The starting design is a 119-residue nanobody modelled against a DUF2007 domain-containing protein from Bacteroidota. All structures and effects on binding described here come from computation, and none has been measured.

Target sequence: MTDQSNLVKVFTGTEVTVELLKGKLQEIGITGIVKNEFQSGAVAGFGGGPFSIEYYILESDLKKAEPILSEFSKNN

Starting design: QVQLQESGGGLVQAGGSLRLSCAASGIISSILDMAWYRQTPGKQRERIAIINIIGETGYVDSVKGRFTISRDDAKNTMYLQMNSLIPEDTAVYYCNLDQFSSSIIGNFWGRGTQVTVSS

Computed backbone of the complex, before any changes:
Amino acid sequence: MTDQSNLVKVFTGTEVTVELLKGKLQEIGITGIVKNEFQSGAVAGFGGGPFSIEYYILESDLKKAEPILSEFSKNN
Amino acid sequence: QVQLQESGGGLVQAGGSLRLSCAASGIISSILDMAWYRQTPGKQRERIAIINIIGETGYVDSVKGRFTISRDDAKNTMYLQMNSLIPEDTAVYYCNLDQFSSSIIGNFWGRGTQVTVSS
Repeated sequence: MTDQSNLVKVFTGTEVTVELLKGKLQEIGITGIVKNEFQSGAVAGFGGGPFSIEYYILESDLKKAEPILSEFSKNN
Repeated sequence: QVQLQESGGGLVQAGGSLRLSCAASGIISSILDMAWYRQTPGKQRERIAIINIIGETGYVDSVKGRFTISRDDAKNTMYLQMNSLIPEDTAVYYCNLDQFSSSIIGNFWGRGTQVTVSS
């Protein structure tokens, strides 16, 4: 079965870094979903905030997103 | 496939230190998150530390300040430095790798390594 609407997680991070990646992907026409998956054990914010913010995009967009994701990992 | 191999577990006295390693082999992309989980009998497996593709780290309160996650992408290896260990840290520790490239998507687990902290 090929379900082109499947969501895949492409990043976990802070609110700031998730919004930065979201913006870069929106520039090439990719929209996605931000999930805030706070857990009581993960709420501590050590290192600059909650580390349970996730960004999901359609699996069908993954090939187009991949160069952006790769560049994002190199520049930080 | 992806294979994950944990090492560095064992028996240690309270107040002591251990360094866990997780070596990844197989089809490894550059677009991945890595995490350490632990599980005690009768409880759900708990994510205790995570490091993302840009090197940001997160920790649960119970280990913050004592444990440090790091990654060496050249060796496809993740580490957990565990300091100031207490008996409550006794658990099976699992490494976890979450890949999301067009060649490989999935969440992969190691077999686990036992850490036992004696008082």

Numbering is sequential along each chain and follows no antibody scheme. The binder's CDR2 sits on a target strand and its neighbouring helices. Binder Ile50, Asn52, Ile53 and Ile54 cover a patch that includes target Phe11, Thr12, Phe51 and Phe72, while binder Asp33 and Glu56 hydrogen-bond to target Thr12 and Thr17, respectively. In CDR3, Asp98 forms a salt bridge with target Lys9, and Ser102 and Ile105 reach the helix running from target Glu59 to Glu66. Each mutant carries one change to the binder and is compared with the best design so far.

Ile53Leu, in CDR2, leaves predicted binding about the same. Isoleucine packs against target Phe11 and Ser73, and leucine keeps both while also reaching Phe72. The two side chains match in size and hydrophobicity, which probably makes them interchangeable here. The starting design is retained.

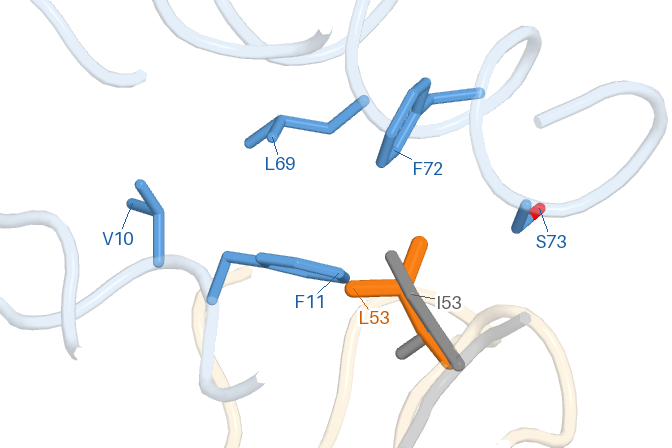
Ile53Leu beside target Phe11, Phe72 and Ser73, with the old side chain gray, the new one orange and target residues blue. Dashes in these pictures mark polar contacts in a single prediction; a bond that most other predictions lack is treated as absent in the text.

The CDR2 mutant Asn52Asp is predicted to bind much worse. Asn52 lies against target Phe11 and Phe51 and hydrogen-bonds to the backbone of Thr12, whereas the mutant has no reliable binding pose. Aspartate keeps the shape but cannot donate a side-chain hydrogen bond, and its charge probably suits these aromatic surroundings poorly.

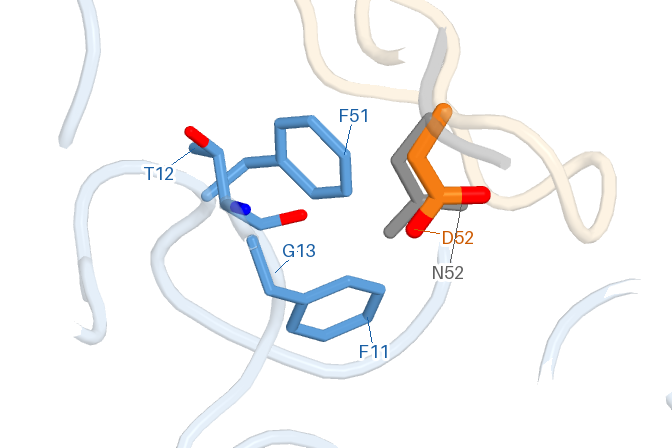
Asn52Asp overlaid on the earlier design's pose, near target Phe11, Thr12 and Phe51.

With Asn52Gln, predicted binding is also much weaker, and no dependable pose emerges. Glutamine retains the amide but carries it one carbon farther out. Together, the two mutations suggest that the bond to the target's Thr12 backbone needs both the chemistry and the length of asparagine, so Asn52 stays.

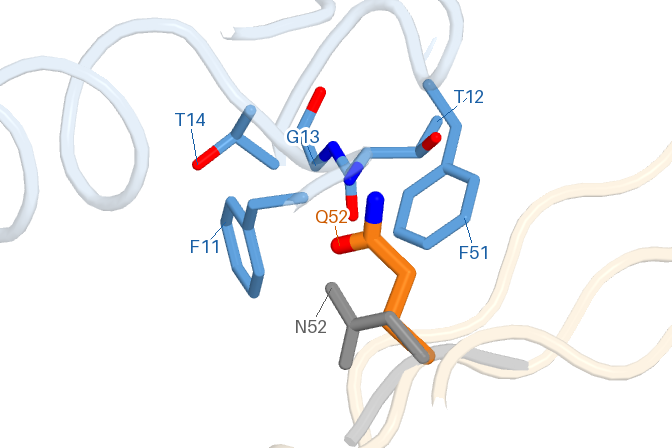
Asn52Gln overlaid on the earlier design's pose, near target Phe11, Thr12, Gly13 and Phe51.

Gly58Leu, in CDR2, is expected to give a stronger binder. Glycine only grazes target Phe51, while leucine packs against Gly13, Phe51 and Ser52, apparently filling unused space. The pose shifts: binder Arg47 gains a salt bridge with target Glu37 and a hydrogen bond to target Ser52, and binder Asn52 and Glu56 stop packing on Phe51. The benefit may come from both the added packing and the repositioning. This mutant becomes the best design so far.

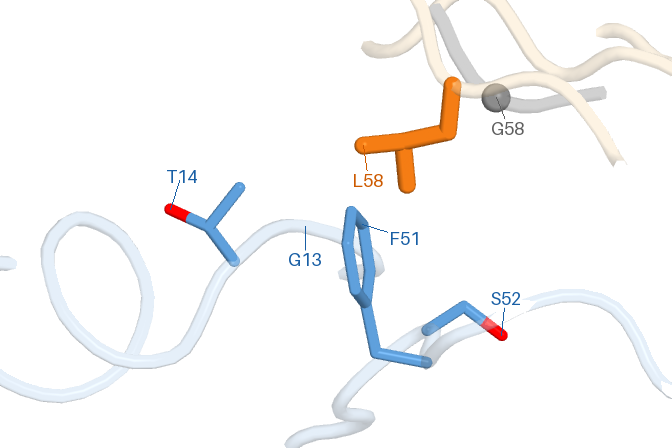
Gly58Leu with target Gly13, Thr14, Phe51 and Ser52.

Glu56Gln, in the same loop, is predicted to bind better. In the shifted pose, glutamate hydrogen-bonds to target Thr14 and Thr17 and packs on Thr14. Glutamine preserves these contacts, adds a bond to the Thr14 backbone and packs on Thr17. A neutral amide that both donates and accepts hydrogen bonds plausibly suits this uncharged site. Elsewhere, binder Asp33 gains packing on target Phe11 and Thr12, while binder Ile31 loses target Glu66 and Leu69. Gln56 is carried forward with Leu58.

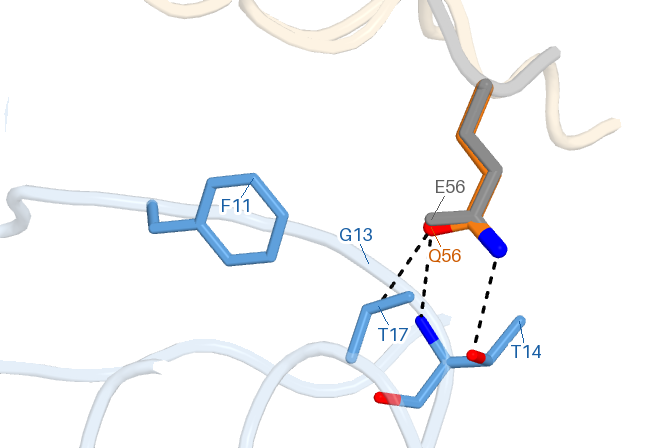
Glu56Gln with target Phe11, Gly13, Thr14 and Thr17.

Predicted binding is much weaker for Ile53Pro. The isoleucine rests on target Phe11 and Ser73, but the proline mutant cannot be placed with confidence. Proline has a shorter reach and restricts the backbone, and either property could disturb this part of CDR2.

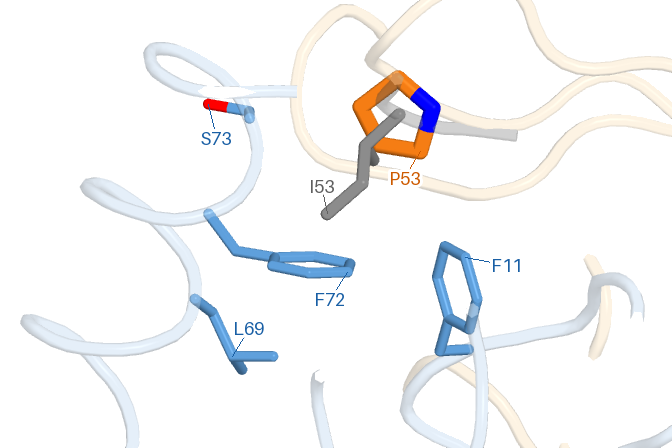
Ile53Pro overlaid on the earlier design's pose, near target Phe11, Phe72 and Ser73.

At the next CDR2 position, Ile54Glu is expected to be a far weaker binder. Ile54 nestles among target Phe11, Thr17, Phe72 and Asn76, and with glutamate the model finds no convincing pose. Burying a carboxylate beside the phenylalanine rings, with no positive partner, is probably costly.

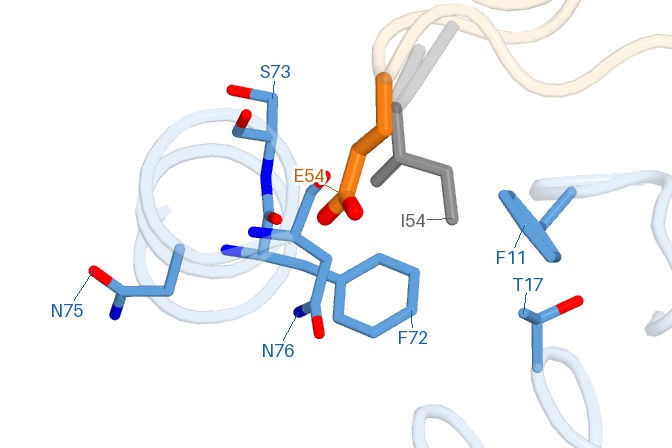
Ile54Glu overlaid on the earlier design's pose, near target Phe11, Thr17, Phe72 and Asn76.

Ile53Val is predicted to bind much worse, and its pose is uncertain. Valine is hydrophobic and branched like isoleucine, but one carbon smaller. Since leucine is tolerated in the starting design, spanning target Phe11 and Ser73 seems to require sufficient length as well as a nonpolar side chain.

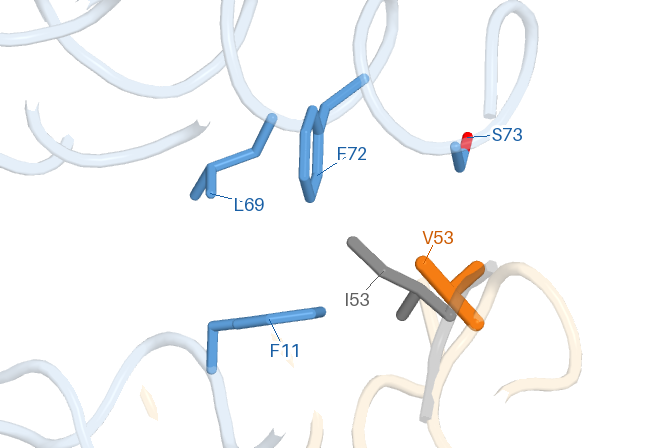
Ile53Val overlaid on the earlier design's pose, near target Phe11, Phe72 and Ser73.

In CDR1, Leu32Phe makes predicted binding much weaker. Leu32 only brushes target Val10, yet the mutant has no trustworthy pose. So light a contact does not explain the result, although the larger ring might disrupt the loop's own packing.

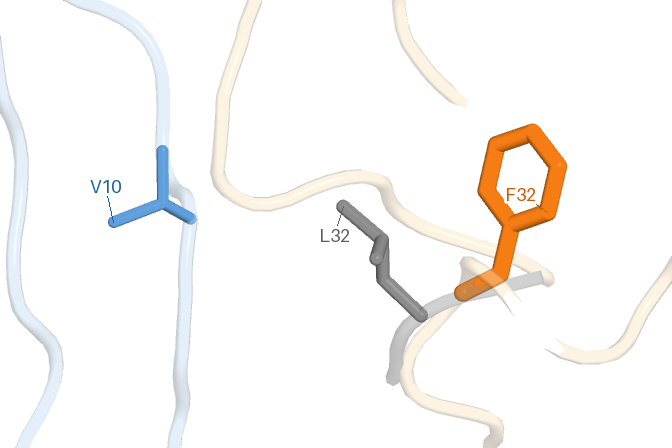
Leu32Phe overlaid on the earlier design's pose, near target Val10.

The CDR3 mutant Ser103Arg is expected to be a much weaker binder. Serine packs against target Lys63, whereas arginine makes no consistent contact with the target. The pose moves, and binder Ile105 loses its packing on target Val10. A long, positive side chain is probably unwelcome next to the lysine.

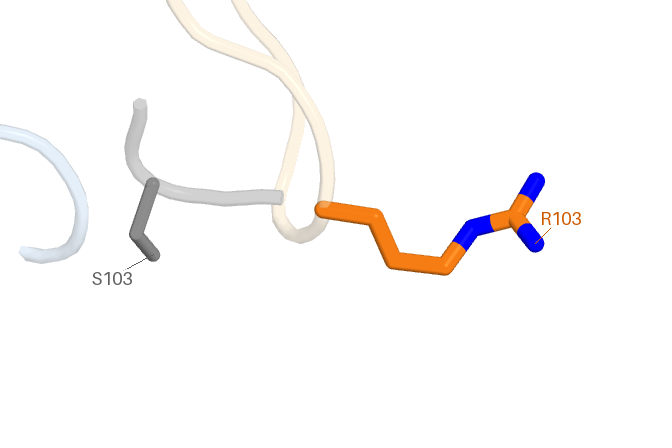
Ser103Arg with the earlier binder overlaid on the new pose, and no target residue near enough to be drawn.

Tyr59Leu, in CDR2, is predicted to bind far worse. Tyr59 packs on target Phe46 in the starting design, but in the best design so far it merely skims target Phe51. The leucine mutant nevertheless lacks a well-defined pose, which that marginal contact does not account for.

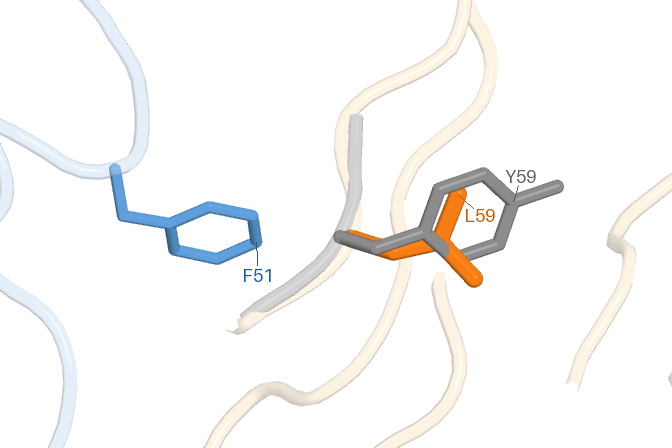
Tyr59Leu overlaid on the earlier design's pose, near target Phe51.

Tyr59Asn likewise gives much weaker predicted binding. Asparagine holds no stable target contact, and the only contact lost elsewhere is a presumably unfavorable approach of binder Arg47 to target Lys9. The contacts again offer no explanation. Because nonpolar and polar replacements both fare poorly, the tyrosine ring may support the binder's own structure.

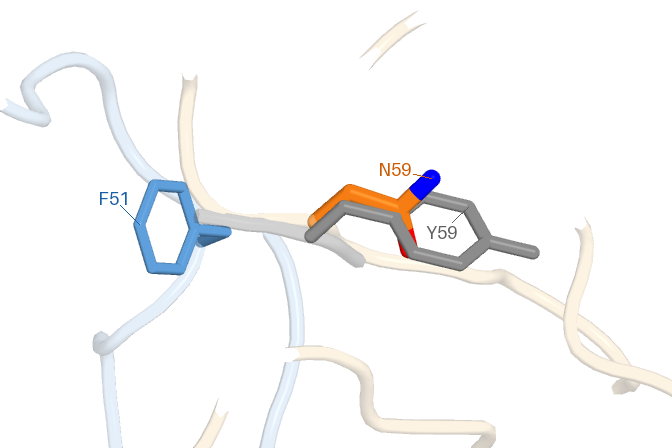
Tyr59Asn with target Phe51.

Asp98His, in CDR3, is predicted to bind worse. Aspartate forms a salt bridge with target Lys9, while histidine packs on that lysine and hydrogen-bonds to its backbone. Binder Asp33 also loses its own salt bridge to Lys9, its packing on target Phe11 and its bond to the Thr12 backbone. New packing by binder Ile31 and Phe100 appears not to compensate, suggesting that Lys9 is better served by a negative charge. Asp98 is kept.

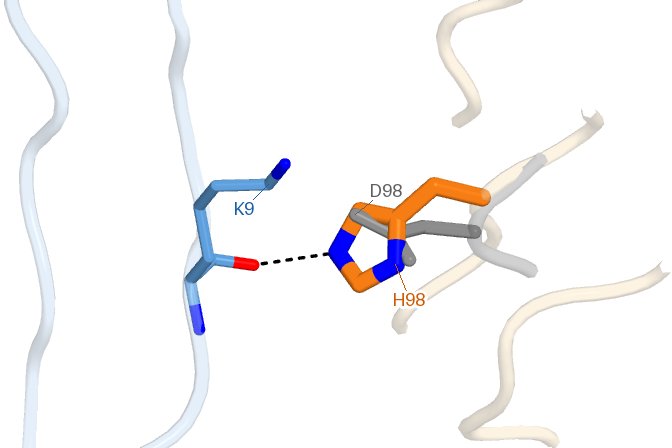
Asp98His with target Lys9.

Ile53Asn is expected to be a much weaker binder. Asparagine still touches target Ser73 but gives up Phe11. Binder Asp33 also loses its packing on Phe11, and binder Gln56 loses its packing and backbone bond at target Thr14. As with proline and valine, the likely problem is too little nonpolar bulk, here with effects on neighbouring contacts.

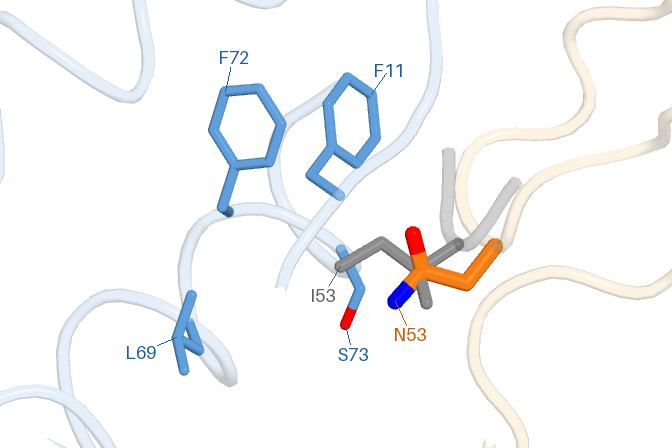
Ile53Asn with target Phe11, Leu69, Phe72 and Ser73.

For Ile105Pro, in CDR3, predicted binding is far weaker. Ile105 packs against target Val10 and Leu62, bridging a strand and a helix, and the mutant yields no credible pose. Proline probably covers this hydrophobic patch less well and may also distort the loop.

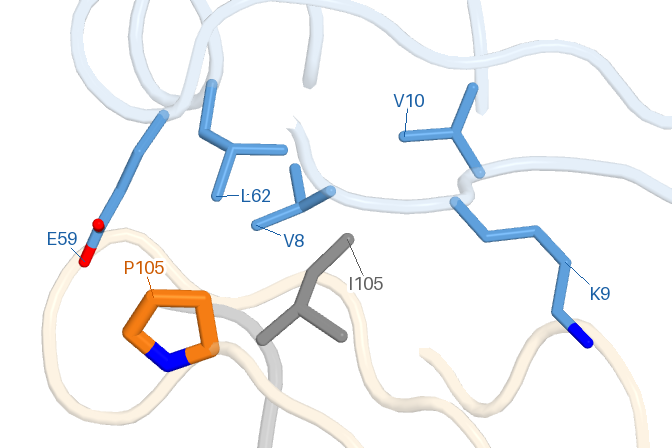
Ile105Pro with target Val8, Lys9, Val10, Glu59 and Leu62.

The adjacent CDR3 mutant Ile104Arg is predicted to bind better. Both side chains make only glancing contact with target Glu59 and Leu62, and elsewhere binder Leu58 loses its packing on target Phe51, so direct contacts do not explain the gain. Arginine may be attracted at a distance to the acidic target, or may suit an exposed position better, but it forms no salt bridge in the model. This mutant is now the best design so far.

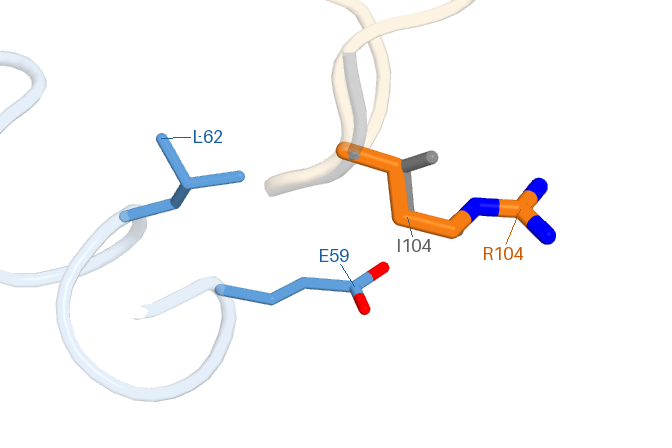
Ile104Arg with target Glu59 and Leu62.

Ile54Val is expected to be a weaker binder. Valine keeps the packing on target Phe11, Phe72 and Asn76 but no longer reaches Thr17. Alongside the larger penalty for glutamate, this suggests that the site needs a nonpolar residue and prefers one long enough to fill it. Ile54 remains.

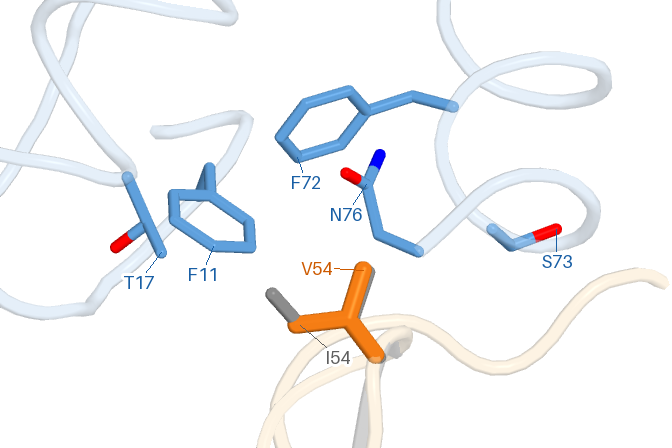
Ile54Val with target Phe11, Thr17, Phe72 and Asn76.

With Leu58Gly, which restores the starting residue, predicted binding is much weaker. The leucine's packing on target Gly13 and Ser52 gives way to a faint contact with Phe51. Binder Asn52 and Gln56 pick up packing on Phe51, but binder Arg47 loses its hydrogen bond to target Ser52 and its salt bridge with target Glu54, along with its proximity to Lys9. This largely mirrors Gly58Leu and supports the inference that leucine both fills space and helps position Arg47. Leu58 is retained.

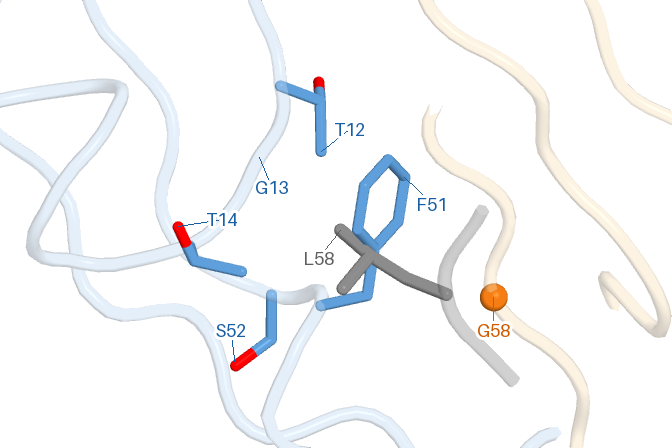
Leu58Gly with target Gly13, Phe51 and Ser52.

The best design overall carries Glu56Gln, Gly58Leu and Ile104Arg. It is predicted to bind far better than the starting design, although confidence in its modelled interface is only moderate.

Final design: QVQLQESGGGLVQAGGSLRLSCAASGIISSILDMAWYRQTPGKQRERIAIINIIGQTLYVDSVKGRFTISRDDAKNTMYLQMNSLIPEDTAVYYCNLDQFSSSRIGNFWGRGTQVTVSS

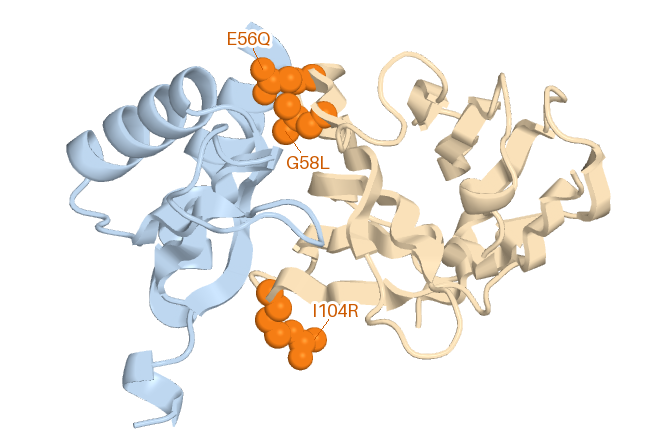
The whole final complex, with the target pale blue, the binder pale orange and the side chains that differ from the start as orange spheres.

Against this target, the predictions favor a close CDR2 fit around target Phe11, Thr12 and Phe72. Binder position 52 needs asparagine for the Thr12 backbone, position 53 accepts isoleucine or leucine, and position 54 prefers isoleucine. Beside this core, they favor a neutral amide at binder position 56 for target Thr14 and Thr17, and leucine at 58 against target Gly13 and Ser52. In CDR3, they favor aspartate at 98 facing target Lys9, isoleucine at 105 over target Val10 and Leu62, and arginine at the peripheral position 104, for reasons that remain uncertain. Binder Asp33 and Arg47 add salt bridges and hydrogen bonds in the model but are untested by mutation.

The predictions disfavor acidic residues at binder positions 52 and 54, a longer amide at 52, smaller side chains at 53, 54 and 58, proline at 53 or 105, and arginine at 103 beside target Lys63. They also favor keeping binder Leu32 and Tyr59, where every replacement tried is predicted to bind much worse even though both residues scarcely meet the target.